# Minibinder mutations against ribosomal protein uS8

The target is small ribosomal subunit protein uS8 from the Parcubacteria group.

Target sequence: MDPIADMLTAMRNALAVKKETVIIPHSRIKFELLTILKDKGFIKDVQRKGRGVDKKIEIFLKYDEAGRPAISEIKRKSRPGQRVYIKSNRIKPIRQGFGLAIISTSRGLMSANDALKSYLGGELICEVW

Starting binder: GIENLSKKELKDLKLWAEVLVLLGGFKPEDVIIDNISESVKEVRYELVKKYGTNYEAILKEVEEKLKEVEQ

Computed backbone of the complex, before any changes:
């Protein structure tokens, strides 16, 4: 079972048919990840809805004027059966591109660039571009 | 070498190469992937020796080999 992969799949499917929103079951980790995507401009917004066991997250997807999604690709990297870790070393980040790598660190989820600035390693959760 | 890797091993190697290209400034040994064979580890070393920091070339060779196996 991989709830993060399930969320990413739901998002990809919704983007392919140009839906405005996606509703998924809530969890704190999903909300943290989506907040990073919002802050980096890949989704329009994210909101919690409901209470208790029926609590949901509503994801507001982002498209440009031509109808192209702000997310071109979103890929799960580390998975239950094969984890991917990055050691914290003094390594300059690459660049650059337009992509975002999200790492789970001892201080929570953050972009790979932010983790490097804080000298934190962790588990590579996904990449987005 | 890479000619002897199974399809699963080539996919593991591709994942490693993709992370090197994505993150770029990381040393190959700082990218840790669980559940990979010793053969994959040895080929990783050979590829780094052959291409150095040209991680795109590493990824290209792995992708070409995987494509041959998947036909």
């Amino acid at each position: 079972m991989d709830p993060i992969a399930d969320m990413l799949t739901a998002m990809r499917n919704a983007l392919a048919v140009k839906k405005e929103t996606v509703i998924i079951p809530h969890s704190r980790i999903k909300f943290e990840l989506l907040t990073i995507l919002k802050d980096k401009g890949f989704i329009k917004d994210v909101q919690r809805k409901g209470r208790g066991v029926d609590k949901k997250i509503e994801i507001f997807l982002k498209y440009d004027e031509a109808g192209r999604p702000a997310i071109s690709e979103i890929k799960r990297k580390s998975r239950p059966g094969q984890r991917v870790y990055i050691k914290s070393n003094r390594i300059k980040p690459i660049r650059q591109g337009f992509g975002l790598a999200i790492i789970s660190t001892s201080r929570g989820l953050m972009s790979a660039n932010d983790a490097l600035k804080s000298y934190l390693g962790g588990e590579l959760i996904c990449e987005v571009w | 070498g890479i000619e002897n890797l199974s399809k699963k091993e080539l996919k593991d190697l591709k994942l490693w190469a993709e992370v090197l290209v994505l993150l770029g400034g990381f040393k190959p040994e700082d990218v840790i992937i669980d559940n990979i064979s010793e053969s994959v580890k040895e080929v990783r070393y050979e590829l780094v020796k052959k291409y150095g920091t040209n991680y795109e070339a590493i990824l290209k060779e792995v992708e070409e080999k995987l494509k041959e196996v998947e036909q």

All structures and binding changes here come from computational prediction rather than experiment.

## Asp12 to Glu, Leu15 to Ser, Val19 to Thr

With these three mutations in the binder's first helix, predicted binding is essentially unchanged. Glu12 keeps the hydrogen bond to the target's Gln82. Ser15 and Thr19 give up packing against the target's Val84 and Leu124, but both hydrogen-bond to its Lys77, and Thr19 also to Glu127. The polar gains may offset the hydrophobic losses. The starting design remains the running best.

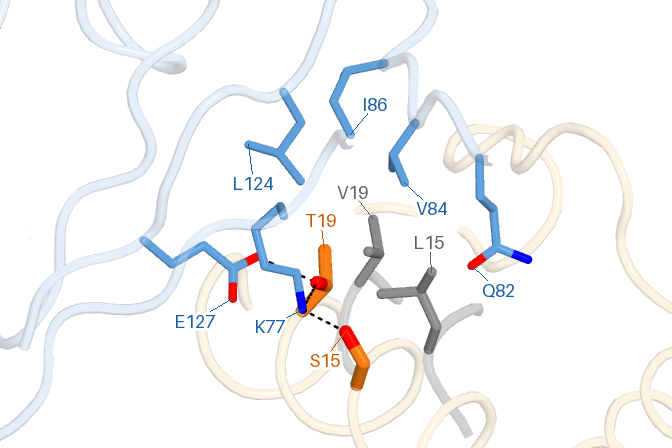
Val19 to Thr and Leu15 to Ser near the target's Lys77, Val84, Leu124 and Glu127, with old side chains gray, new ones orange and target residues blue. The close-ups each come from a single predicted structure, whose polar contacts are dashed; a bond that most other predictions lack is treated as absent in the text.

## Leu23 to Phe, Phe26 to Ser

This pair of loop mutations is predicted to strengthen binding. Leu23 packed only against the target's Ile86, whereas Phe23 also reaches Ile103, Ala112 and Leu124. Ser26 gives up the old ring's contacts with the target's Ile91 and Leu116 and only grazes Ile86. A ring may fit this hydrophobic patch better from position 23. Both mutations enter the running best.

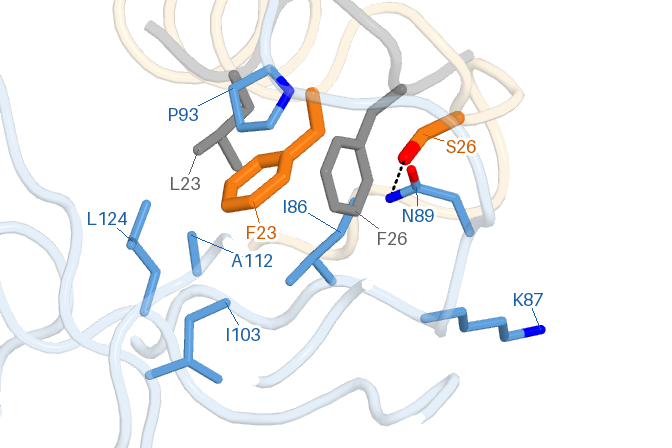
Leu23 to Phe and Phe26 to Ser beside the target's Ile86, Ile103, Ala112 and Leu124.

## Phe23 to Leu, Val31 to Trp, Ile32 to Ala

The mutant is computed to be unfavorable and is dropped. Back at leucine, binder position 23 touches only the target's Ile86. In the binder's strand, Trp31 packs on that same residue, and Ala32 keeps the backbone hydrogen bond to the target's Tyr85. Losing the Phe23 ring is a plausible cause, though it is not isolated.

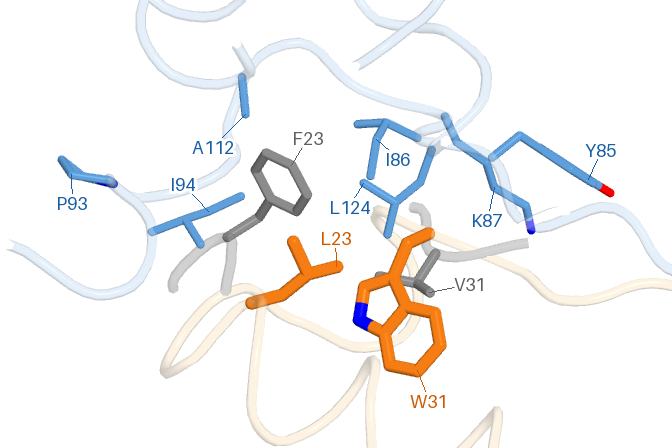
Phe23 to Leu and Val31 to Trp near the target's Tyr85, Ile86, Ala112 and Leu124.

## Val19 to Ile, Ile32 to Phe

Predicted binding is reduced, so neither mutation is kept. Ile19 adds a contact with the target's Val84. Phe32 retains the backbone bond to the target's Tyr85 but shifts its packing from Lys87 to that tyrosine. These contacts do not clearly explain the decline.

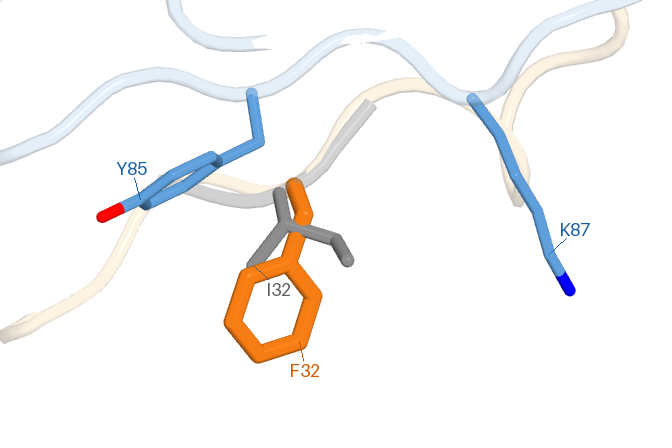
Ile32 to Phe beside the target's Tyr85 and Lys87.

## Glu18 to Asp, Gly25 to Ile, Asn35 to Gln

This combination is predicted to diminish binding sharply and is discarded. It yields no reliable complex, so new contacts cannot be read. Previously, Glu18 formed a salt bridge with the target's Lys77 and Asn35 hydrogen-bonded to the backbone of its Gly81. Altered side-chain lengths could disrupt either, and replacing Gly25 could strain the binder's loop.

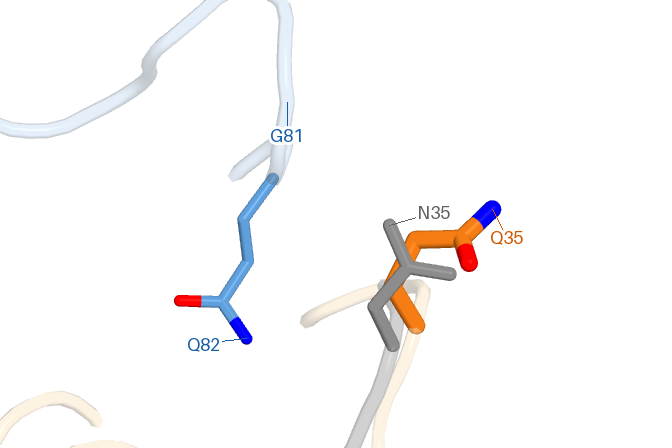
Asn35 to Gln near the target's Gly81 and Gln82.

## Asn35 to Tyr

On its own, this loop mutation is inferior by the score and is not adopted. The small asparagine amide hydrogen-bonded to the target's Gly81 backbone, while tyrosine merely brushes Gly81 and Gln82. The lost bond probably accounts for the cost.

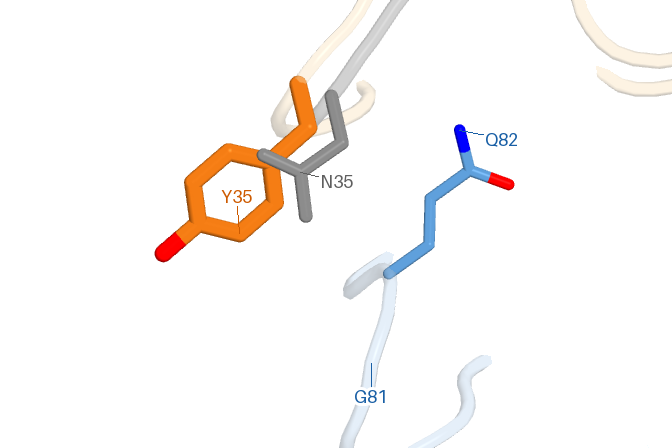
Asn35 to Tyr next to the target's Gly81 and Gln82.

## Ile32 to Val, Asp34 to Glu, Ile36 to Leu

Predicted binding is improved, and the mutant becomes the running best. Val32 preserves the contacts with the target's Tyr85 and Lys87, and Leu36 stays at the fringe of its Gln82. The longer Glu34 keeps the backbone bonds to the target's Gln82 and Arg83, adds a hydrogen bond to the Arg83 backbone and packs on Tyr85. That reach may help, although the three effects cannot be separated.

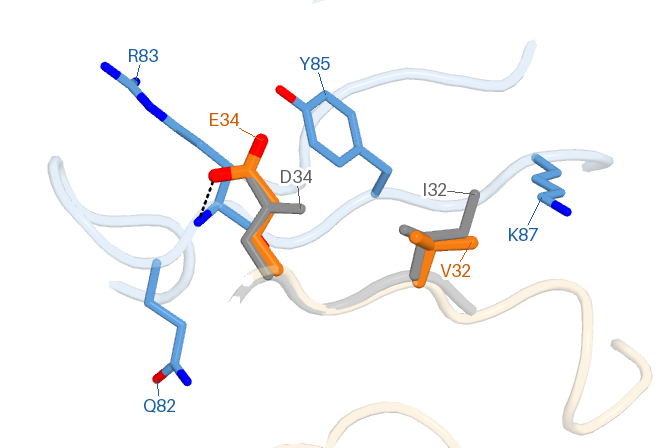
Asp34 to Glu and Ile32 to Val along the target's Gln82, Arg83, Tyr85 and Lys87.

## Arg44 to Met

This mutation in the binder's second helix is predicted to boost binding greatly and is carried forward. Neither side chain makes a lasting contact with the target, so the effect appears indirect, perhaps through the binder's own packing. The binder's Leu22 gains a backbone hydrogen bond with the target's Arg95 and trades Leu124 for Phe98, while its Phe23 trades the target's Ile103 for Ile94.

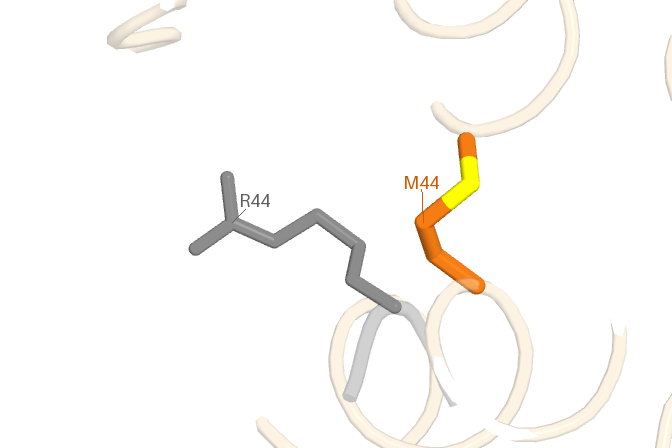
Arg44 to Met, with no target residue close enough to be drawn.

## Asp12 to Asn, Asp30 to Glu, Ile33 to Thr

By the score, this mutant is far inferior, and the running best stands. Asn12 still touches the target's Gln82 but loses the hydrogen bond. Glu30 moves its salt bridge from the target's Arg90 to Lys92. The smaller, polar Thr33 keeps contact with the target's Val84 but not Gln82. Weaker anchoring around Gln82 may contribute.

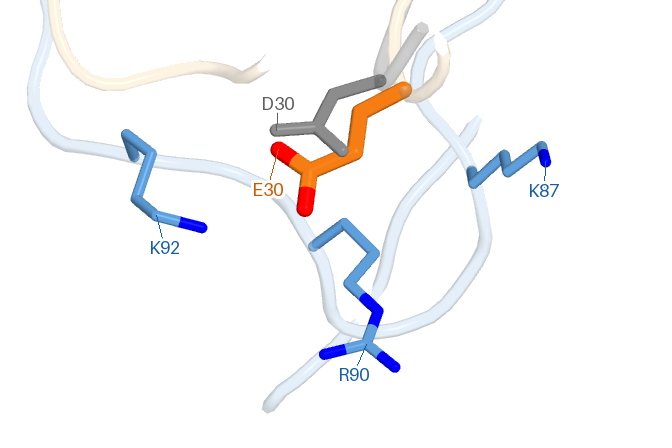
Asp30 to Glu among the target's Lys87, Arg90 and Lys92.

## Leu22 to Gln, Phe23 to Met, Glu34 to Gln

These mutations are computed to be strongly unfavorable and are set aside. Gln22 loses the target's Ile94, Phe98 and Arg95, retaining only Glu127. Met23 holds the target's Ile86 and Ile91 but loses Ile94, Ala112 and Leu124. Gln34 keeps its hydrogen bonds, so thinner hydrophobic packing at 22 and 23 seems the likelier cause.

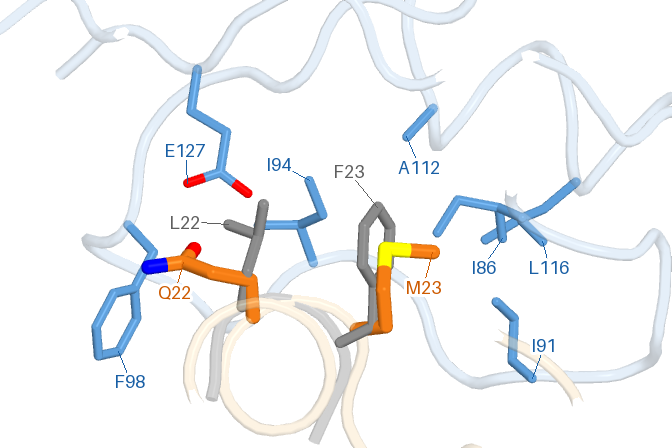
Phe23 to Met and Leu22 to Gln near the target's Ile86, Ile94, Phe98 and Ala112.

## Val19 to Ala, Leu22 to Asp

Predicted binding is greatly reduced, and the pair is rejected. Ala19 no longer reaches the target's Leu124. Asp22 loses the leucine's packing and backbone bond, and sits close to the target's Glu127. Charge repulsion probably compounds the loss of hydrophobic contact.

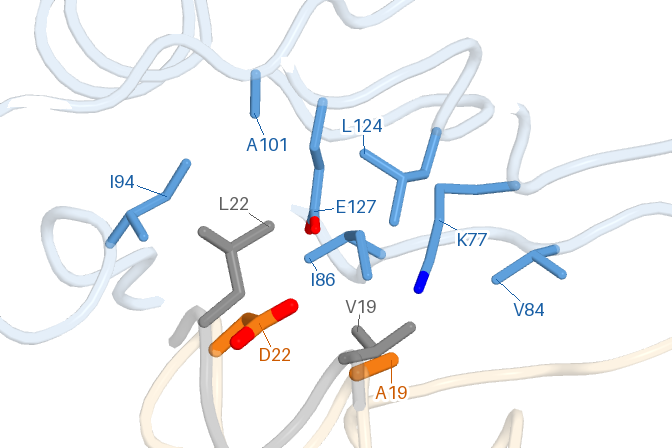
Leu22 to Asp and Val19 to Ala near the target's Ile94, Leu124 and Glu127.

## Gly24 to Thr

This loop mutation leaves predicted binding about the same. Glycine lay at the edge of the target's Pro93, and threonine forms a backbone hydrogen bond with it. The added bond brings no clear benefit, and the running best keeps Gly24.

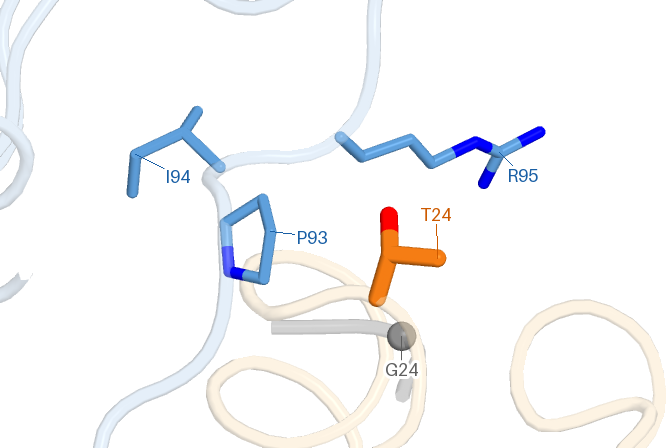
Gly24 to Thr beside the target's Pro93, Ile94 and Arg95.

## Leu22 to Phe, Val31 to Ile, Asn35 to Tyr

The mutant is superior by the score and takes over as the running best. Phe22 keeps the leucine's contacts and extends to the target's Leu100, Ala101 and Trp129. Ile31 packs against the target's Ile86, which valine only skimmed. Tyr35 again loses the bond to the target's Gly81. Since it was unfavorable alone, the gain probably comes from the fuller packing at 22, 31 or both.

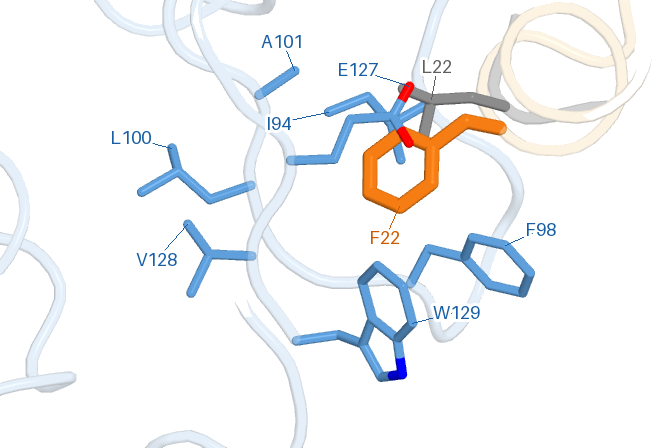
Leu22 to Phe among the target's Ile94, Phe98, Leu100, Ala101, Glu127 and Trp129.

## Asp12 to Asn, Glu29 to Gln, Glu34 to Gln

Turning these three acids into amides is predicted to weaken binding severely, and none is retained. No dependable complex emerges. Before, Asp12 hydrogen-bonded to the target's Gln82, Glu29 to its Lys87 through a backbone bond, and Glu34 to its Gln82 and Arg83. Removing negative charge may be costly against a surface so rich in lysine and arginine.

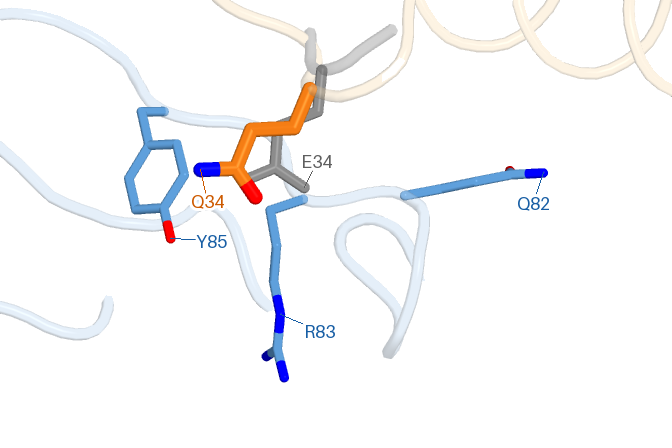
Glu34 to Gln near the target's Gln82, Arg83 and Tyr85.

## Asp12 to Glu, Gly25 to Asp, Ser26 to Gly

This set is computed to be highly unfavorable and is not kept. Glu12 preserves the bond to the target's Gln82, and binder positions 25 and 26 have little target contact before or after. However, the binder's Val21 and Phe22 lose the target's Phe98, and its Ile31 loses Ile86. Moving the glycine may reshape the loop between these anchors.

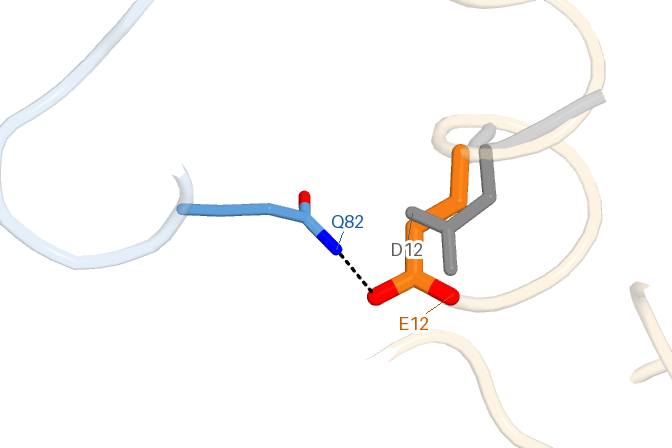
Asp12 to Glu beside the target's Gln82.

## Phe22 to Ile

Predicted binding is reduced, so Phe22 stays. Isoleucine keeps the target's Ile94, Glu127 and the Arg95 backbone bond, but loses Phe98, Leu100, Ala101 and Trp129. Hydrophobicity alone seems insufficient here, and the broad ring appears to fill the site better.

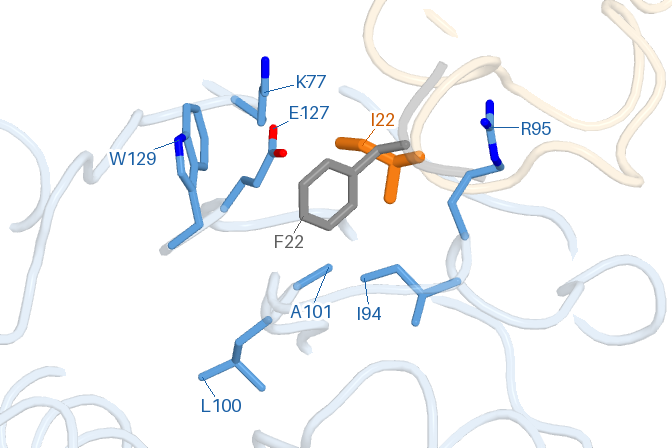
Phe22 to Ile near the target's Ile94, Leu100, Ala101 and Trp129.

## The resulting design

The overall best design carries Phe22, Phe23, Ser26, Ile31, Val32, Glu34, Tyr35, Leu36 and Met44. It is far superior to the start by the score, and its interface is predicted with confidence.

Final sequence: GIENLSKKELKDLKLWAEVLVFFGGSKPEDIVIEYLSESVKEVMYELVKKYGTNYEAILKEVEEKLKEVEQ

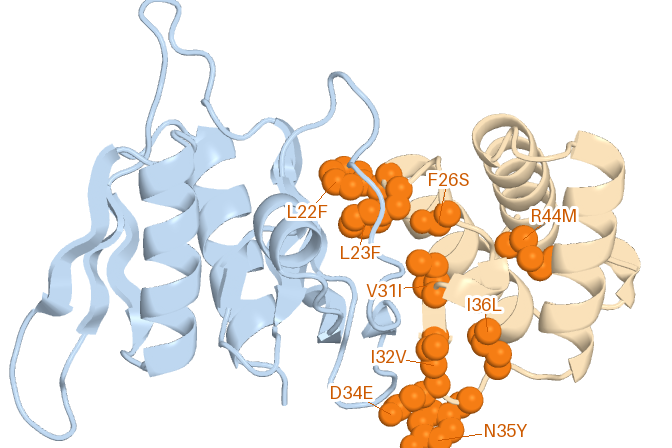
The final complex, with the target pale blue, the binder pale orange and side chains that differ from the start as orange spheres.

## What this target wants from a binder

The predictions favor phenylalanines at binder positions 22 and 23. The first covers the target's Ile94, Phe98, Leu100 and Trp129, and the second its Ile86, Ala112 and Leu124. Aliphatic Leu15, Val19, Ile31 and Ile33 extend this packing, although polar replacements at 15 and 19 are tolerated together in the starting design.

The best design pairs the backbone of binder residues 30, 32 and 34 with the target's Lys87, Tyr85 and Arg83. It also places acids at the rim: Asp12 and Glu34 by the target's Gln82, Glu18 by Lys77 and Glu56 by Arg95. Away from the interface, methionine is strongly favored over arginine at binder position 44.

The predictions argue against polar or acidic side chains at 22, smaller ones at 23, neutralizing the rim acids and replacing Gly25, although each of these was tested only alongside other mutations.